Q: The target is a DUF6894 family protein from Aureimonas sp. SK2: MPRFFFHLFDGSEVVSDPEGMELAGLCEAKTEARADCRGFAVEELRSGRPFPIWSAVEICDGDGRVVHREWCRSLIPMTPIDHLRDPVAAEDAQRQAARGSRPGAGS

The starting nanobody, numbered sequentially, is: QVKLQQSGGGLVQPGGSLRLSCAASESISSFRAVGWYRQAPGNQRELVATISSTGSITYADSVKGRFTISRDNAKNTVYLQMNNLEPGDTAVYYCNLRRFRGAYGGIDYWGQGTQVTVSS

The predicted pose of the binder on its target:
Amino acid sequence: MPRFFFHLFDGSEVVSDPEGMELAGLCEAKTEARADCRGFAVEELRSGRPFPIWSAVEICDGDGRVVHREWCRSLIPMTPIDHLRDPVAAEDAQRQAARGSRPGAGS
Amino acid sequence: QVKLQQSGGGLVQPGGSLRLSCAASESISSFRAVGWYRQAPGNQRELVATISSTGSITYADSVKGRFTISRDNAKNTVYLQMNNLEPGDTAVYYCNLRRFRGAYGGIDYWGQGTQVTVSS
Repeated sequence: MPRFFFHLFDGSEVVSDPEGMELAGLCEAKTEARADCRGFAVEELRSGRPFPIWSAVEICDGDGRVVHREWCRSLIPMTPIDHLRDPVAAEDAQRQAARGSRPGAGS
Repeated sequence: QVKLQQSGGGLVQPGGSLRLSCAASESISSFRAVGWYRQAPGNQRELVATISSTGSITYADSVKGRFTISRDNAKNTVYLQMNNLEPGDTAVYYCNLRRFRGAYGGIDYWGQGTQVTVSS
């Protein structure tokens, strides 16, 4: 079975996974990465820290290639509420040069 | 603060079986991995088996087919069934709970250790 490695990016540090895990494929690896995000988020909240919105687990294959990134914020079901909280940012999209494009949503 | 209480182990003849247990003071389902490591005299501590929060299992090649890791989340206990034991399995066995896979930035909790001796 292929081996996948799960590296945590916690906003300021990288926690490398030197052991990895043998899994049937990327689908199973995504399931593990989502569980890692949940476990990390729970520990942050238990410690009195904010939800780690800017943290992610990167999945690497045995060749060191990044094959997926699982953002911790993907644990939060997104709703249309976001458009109600910052209408000025939506209008200011005419100044796109001041902001880059958003990355695609992870799955 | 998580506390781990190991039980099981002892002296057994080659070909025999033992079952190790490790009970945690809090839910093991919240850890990224639970598992077993061993250290023989003069050697570094080595992985034996782990089970992830999703149920994915990894064994060291030297124990595949002979050892079985399992857990009971209701009892917060992880088990290691060791069959067909060999003298090379002689070591102190430690249970481990890990918040994140790997050593960097993770929080590891270790049991007190249980001696397993396989002698003819």

A: All structures and rankings here are predictions, not measurements.

Q: The first step is S30R, in the binder's CDR1, where serine makes no lasting contact. What happens?

A: It ranks level with the start and is not kept. The arginine lies near the like-charged target R46, and binder R99 stops touching target E43.

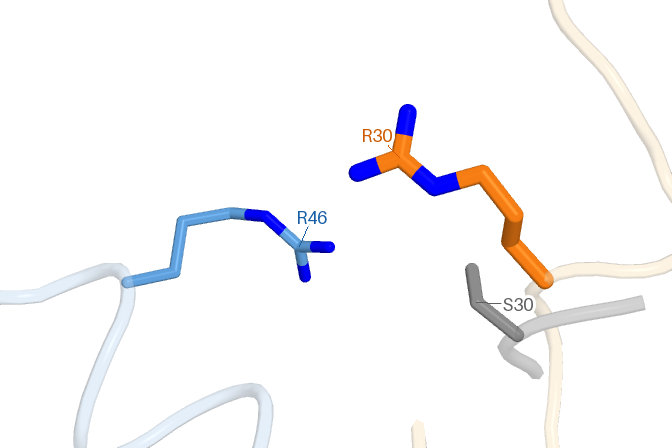
S30R near target R46, with the old side chain gray, the new one orange and target residues blue. In every panel, a dashed line is a polar contact in that particular model; only those that persist from model to model count as bonds in the text.

Q: What about R32N/G105K? CDR1's R32 forms a salt bridge with target D36, while CDR3's G105 has no regular partner.

A: The pair ranks worse, and its placement is uncertain. Losing the salt bridge may matter, but the replacements cannot be separated.

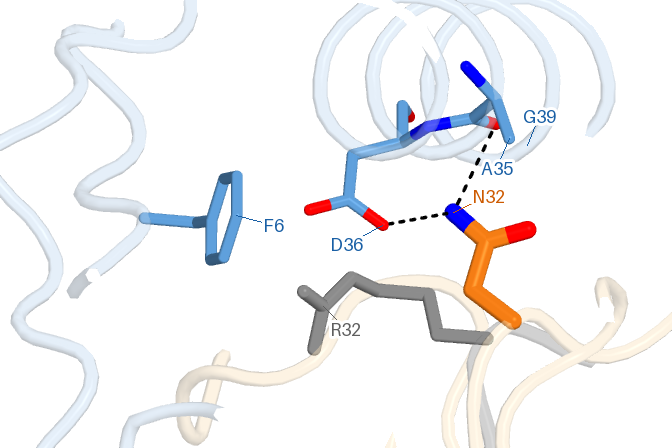
R32N with target F6, A35, D36 and G39.

Q: CDR3's R101 touches target D17 and pairs with E32 and D36. How does R101E fare?

A: It scores below the start, without a reliable binding position. A carboxylate is probably repelled by this acidic patch.

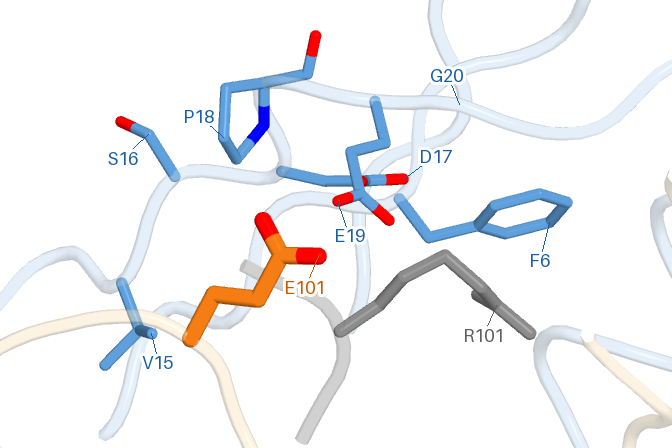
R101E overlaid beside target F6, D17 and E19.

Q: And T54S, in CDR2? The threonine rests against target E32 and hydrogen-bonds to it.

A: This is expected to hurt, and the docking becomes doubtful. Serine keeps the hydroxyl, so the missing methyl group may be what counts.

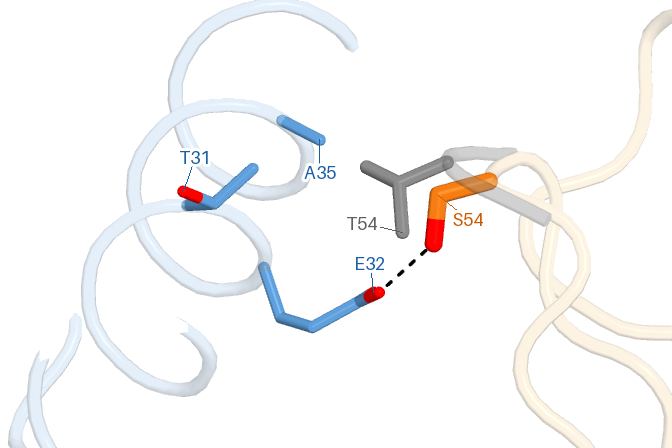
T54S with target T31, E32 and A35.

Q: CDR3's G102 only grazes target S16. What does G102W do?

A: It ranks better and becomes the running best. The binder shifts, and the tryptophan hydrogen-bonds to the backbone of target F6 while contacting H7, L8, V15, D17, D36 and V57. Binder Y104 gains a hydrogen bond to target D10. The large ring likely covers a partly hydrophobic surface that glycine leaves bare.

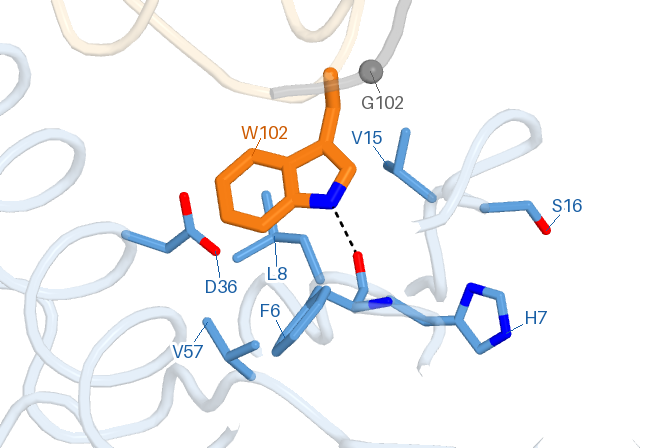
An overlay of G102W with target F6, L8, V15 and V57.

Q: How about R98L/F100Y, both in CDR3? R98 pairs with target E19, and F100 lies against target G39, F40 and E43.

A: Together they score far below the running best, with no dependable pose. The lost charge, the added hydroxyl or both could be responsible.

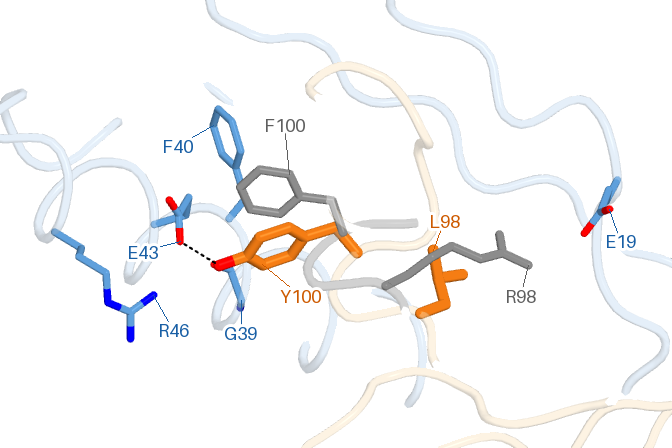
R98L/F100Y with target E19, G39, F40 and E43.

Q: Binder R101 now touches target F6, D17 and D36, with salt bridges to E32 and D36. What of R101K?

A: It ranks worse. Lysine keeps the bridges and adds contact with target M21, but binder W102 loses target H7 and binder Y104 loses target D10. Arginine's flat, branched tip may hold the loop in place better than charge alone.

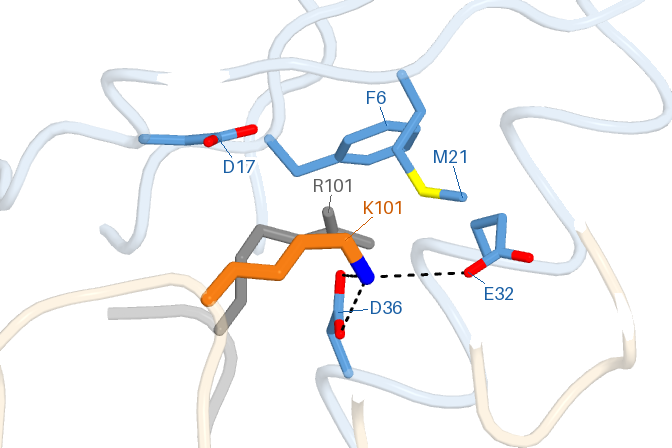
R101K with target F6, D17, E32 and D36.

Q: CDR2's S53 just brushes target A35. How does S53F compare?

A: It is expected to hurt badly, leaving the binder's position unresolved. There may be no room for a ring beside the target helix.

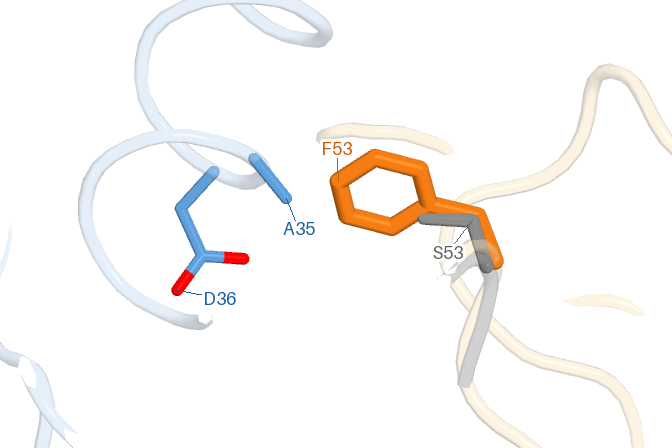
S53F overlaid beside target A35 and D36.

Q: Next is R32S/S52D. Binder R32 now pairs with target E32 and D36, hydrogen-bonds to E32's backbone and touches A35. CDR2's S52 hydrogen-bonds to target E32. The result?

A: It ranks much worse, and no trustworthy arrangement emerges. Removing a positive charge and adding a negative one could each be costly near these acids.

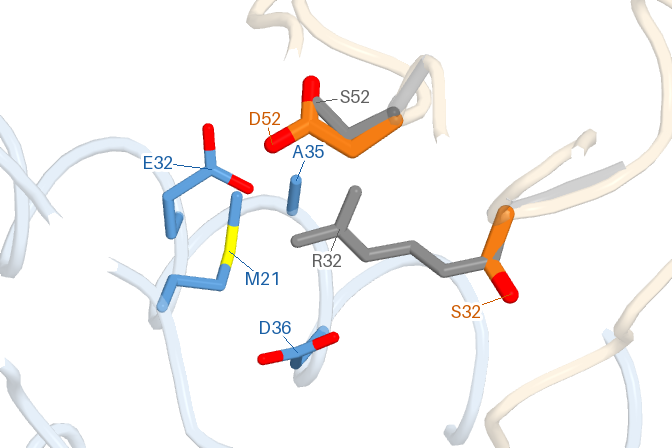
R32S/S52D overlaid beside target M21, E32 and D36.

Q: And R32D/T54P? Binder R32 has those same partners, while T54 touches target T31 and hydrogen-bonds to E32.

A: The pair falls far below the running best, with the docking uncertain. Aspartate would face like charges and proline could distort CDR2, though neither is isolated.

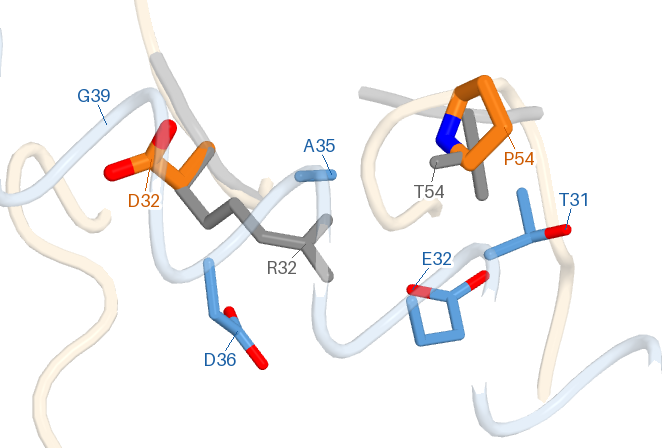
R32D/T54P overlaid beside target T31, E32 and D36.

Q: What does S52E do to the serine that hydrogen-bonds to target E32?

A: It ranks far worse and cannot be placed reliably. A longer, acidic side chain probably both crowds and repels that glutamate.

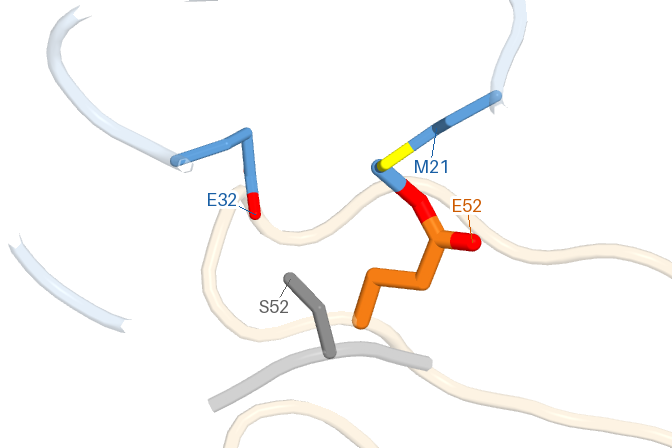
S52E with target M21 and E32.

Q: Then R32K, replacing the binder arginine that grips target E32, A35 and D36?

A: This scores well below the running best. The salt bridges survive, but the backbone hydrogen bond and close contact with the helix go. Binder T54 and S56 also lose interactions with target E32. Arginine's reach and extra hydrogen-bond donors seem important.

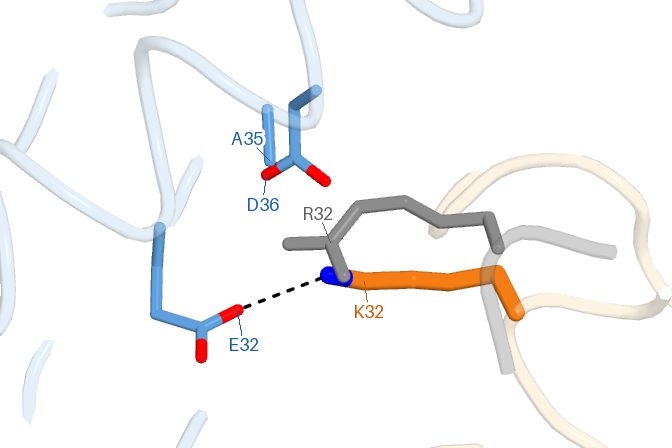
R32K with target E32, A35 and D36.

Q: What about S30R/T54V? Binder S30 has no steady partner, and T54 lies against target T31 and E32, hydrogen-bonding to the latter.

A: The pair ranks better and is carried forward. R30 makes no lasting contact, while valine touches the same target residues without the hydrogen bond. Since S30R was neutral earlier and T54S hurt, a branched shape at 54 may matter more than a hydroxyl, although T54V is never tested alone.

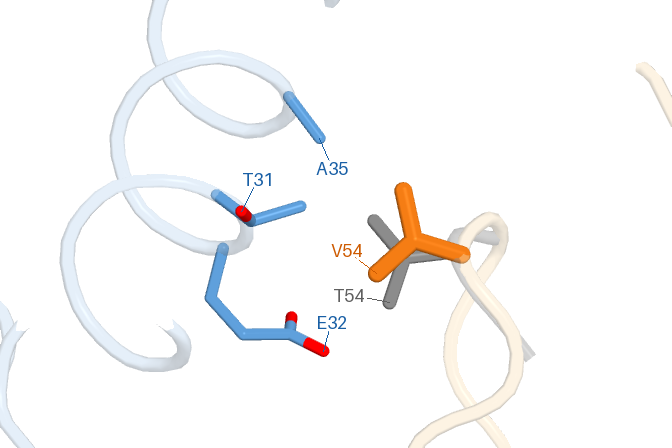
T54V with target T31, E32 and A35.

Q: CDR1's A33 has no regular contact with the target. How does A33L rank?

A: It scores above the running best and takes its place. Leucine makes no steady contact either, though binder S56 now rests against target E32. The contacts do not clearly explain the gain; leucine might support the binder's loops.

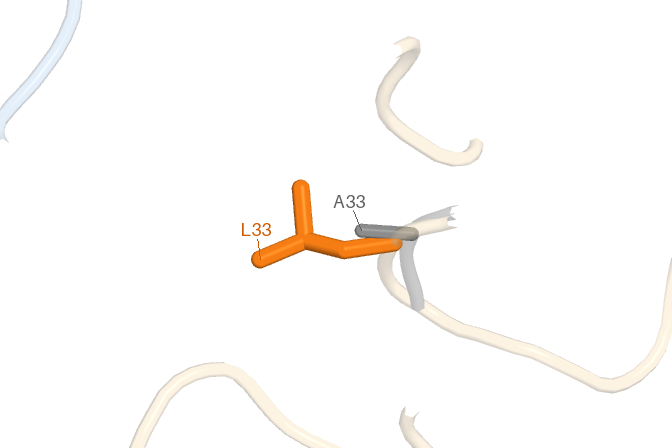
A33L, with no target residue close enough to draw.

Q: Binder S52 still hydrogen-bonds to target E32. What about S52H?

A: It is expected to hurt greatly. Histidine touches target M21 instead, and binder V54 and S56 lose their snug contact with target E32. As with glutamate, the side chain may simply be too large.

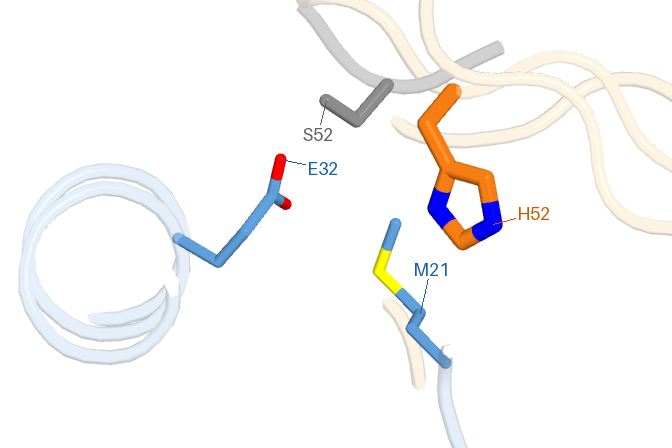
S52H with target M21 and E32.

Q: CDR2's T58 skims target R3, G20, M21 and E22. And with T58G?

A: The ranking hardly moves, so threonine stays. Glycine has no lasting contact, suggesting those light touches contribute little.

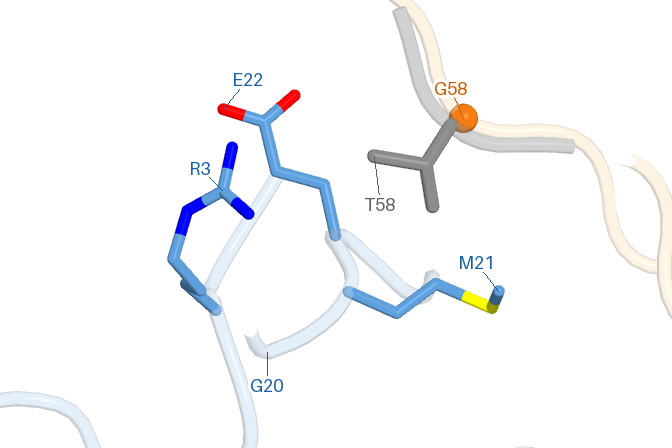
T58G with target R3, G20, M21 and E22.

Q: Binder R98 forms a salt bridge with target E19. How does R98K do?

A: It ranks about the same and is not adopted. Lysine has no steady partner, so the bridge appears dispensable. That casts some suspicion on F100Y in the earlier pair, though leucine at 98 could do harm of its own.

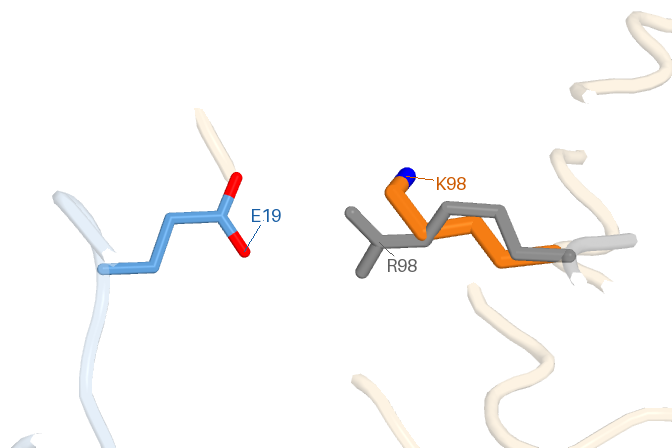
R98K with target E19.

Q: Which design is best overall?

A: The one carrying S30R/A33L/T54V/G102W, which ranks far above the start and has a confidently predicted interface: QVKLQQSGGGLVQPGGSLRLSCAASESISRFRLVGWYRQAPGNQRELVATISSVGSITYADSVKGRFTISRDNAKNTVYLQMNNLEPGDTAVYYCNLRRFRWAYGGIDYWGQGTQVTVSS

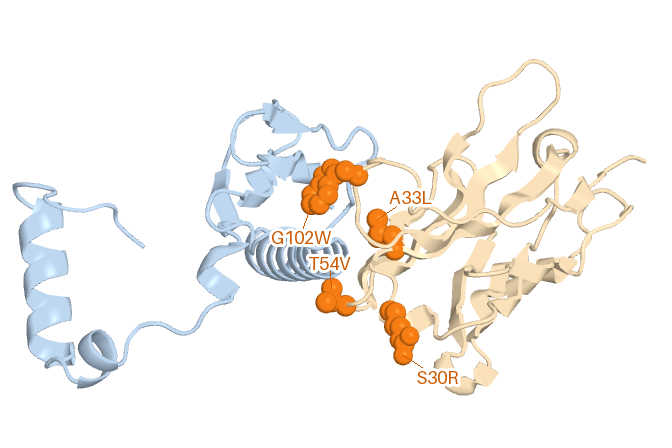
The final complex, with the target pale blue, the binder pale orange and changed side chains as orange spheres.

Q: What does this target want from a binder?

A: The predictions favor arginines at binder positions 32 and 101, facing the acidic E32 and D36 of the target helix; even lysine ranks worse. They favor tryptophan at 102, reaching the backbone of target F6 and the hydrophobic L8, V15 and V57, with binder Y104 nearby bonding to target D10.

In CDR2, they favor small serines at 52 and 53 and a branched residue such as valine at 54, against target T31 and E32. Leucine at binder 33 is expected to help indirectly, while 30, 58 and 98 tolerate the single replacements tried. Avoid acidic side chains facing target E32 and D36, bulk at binder 52 or 53, and trimming 54 to serine.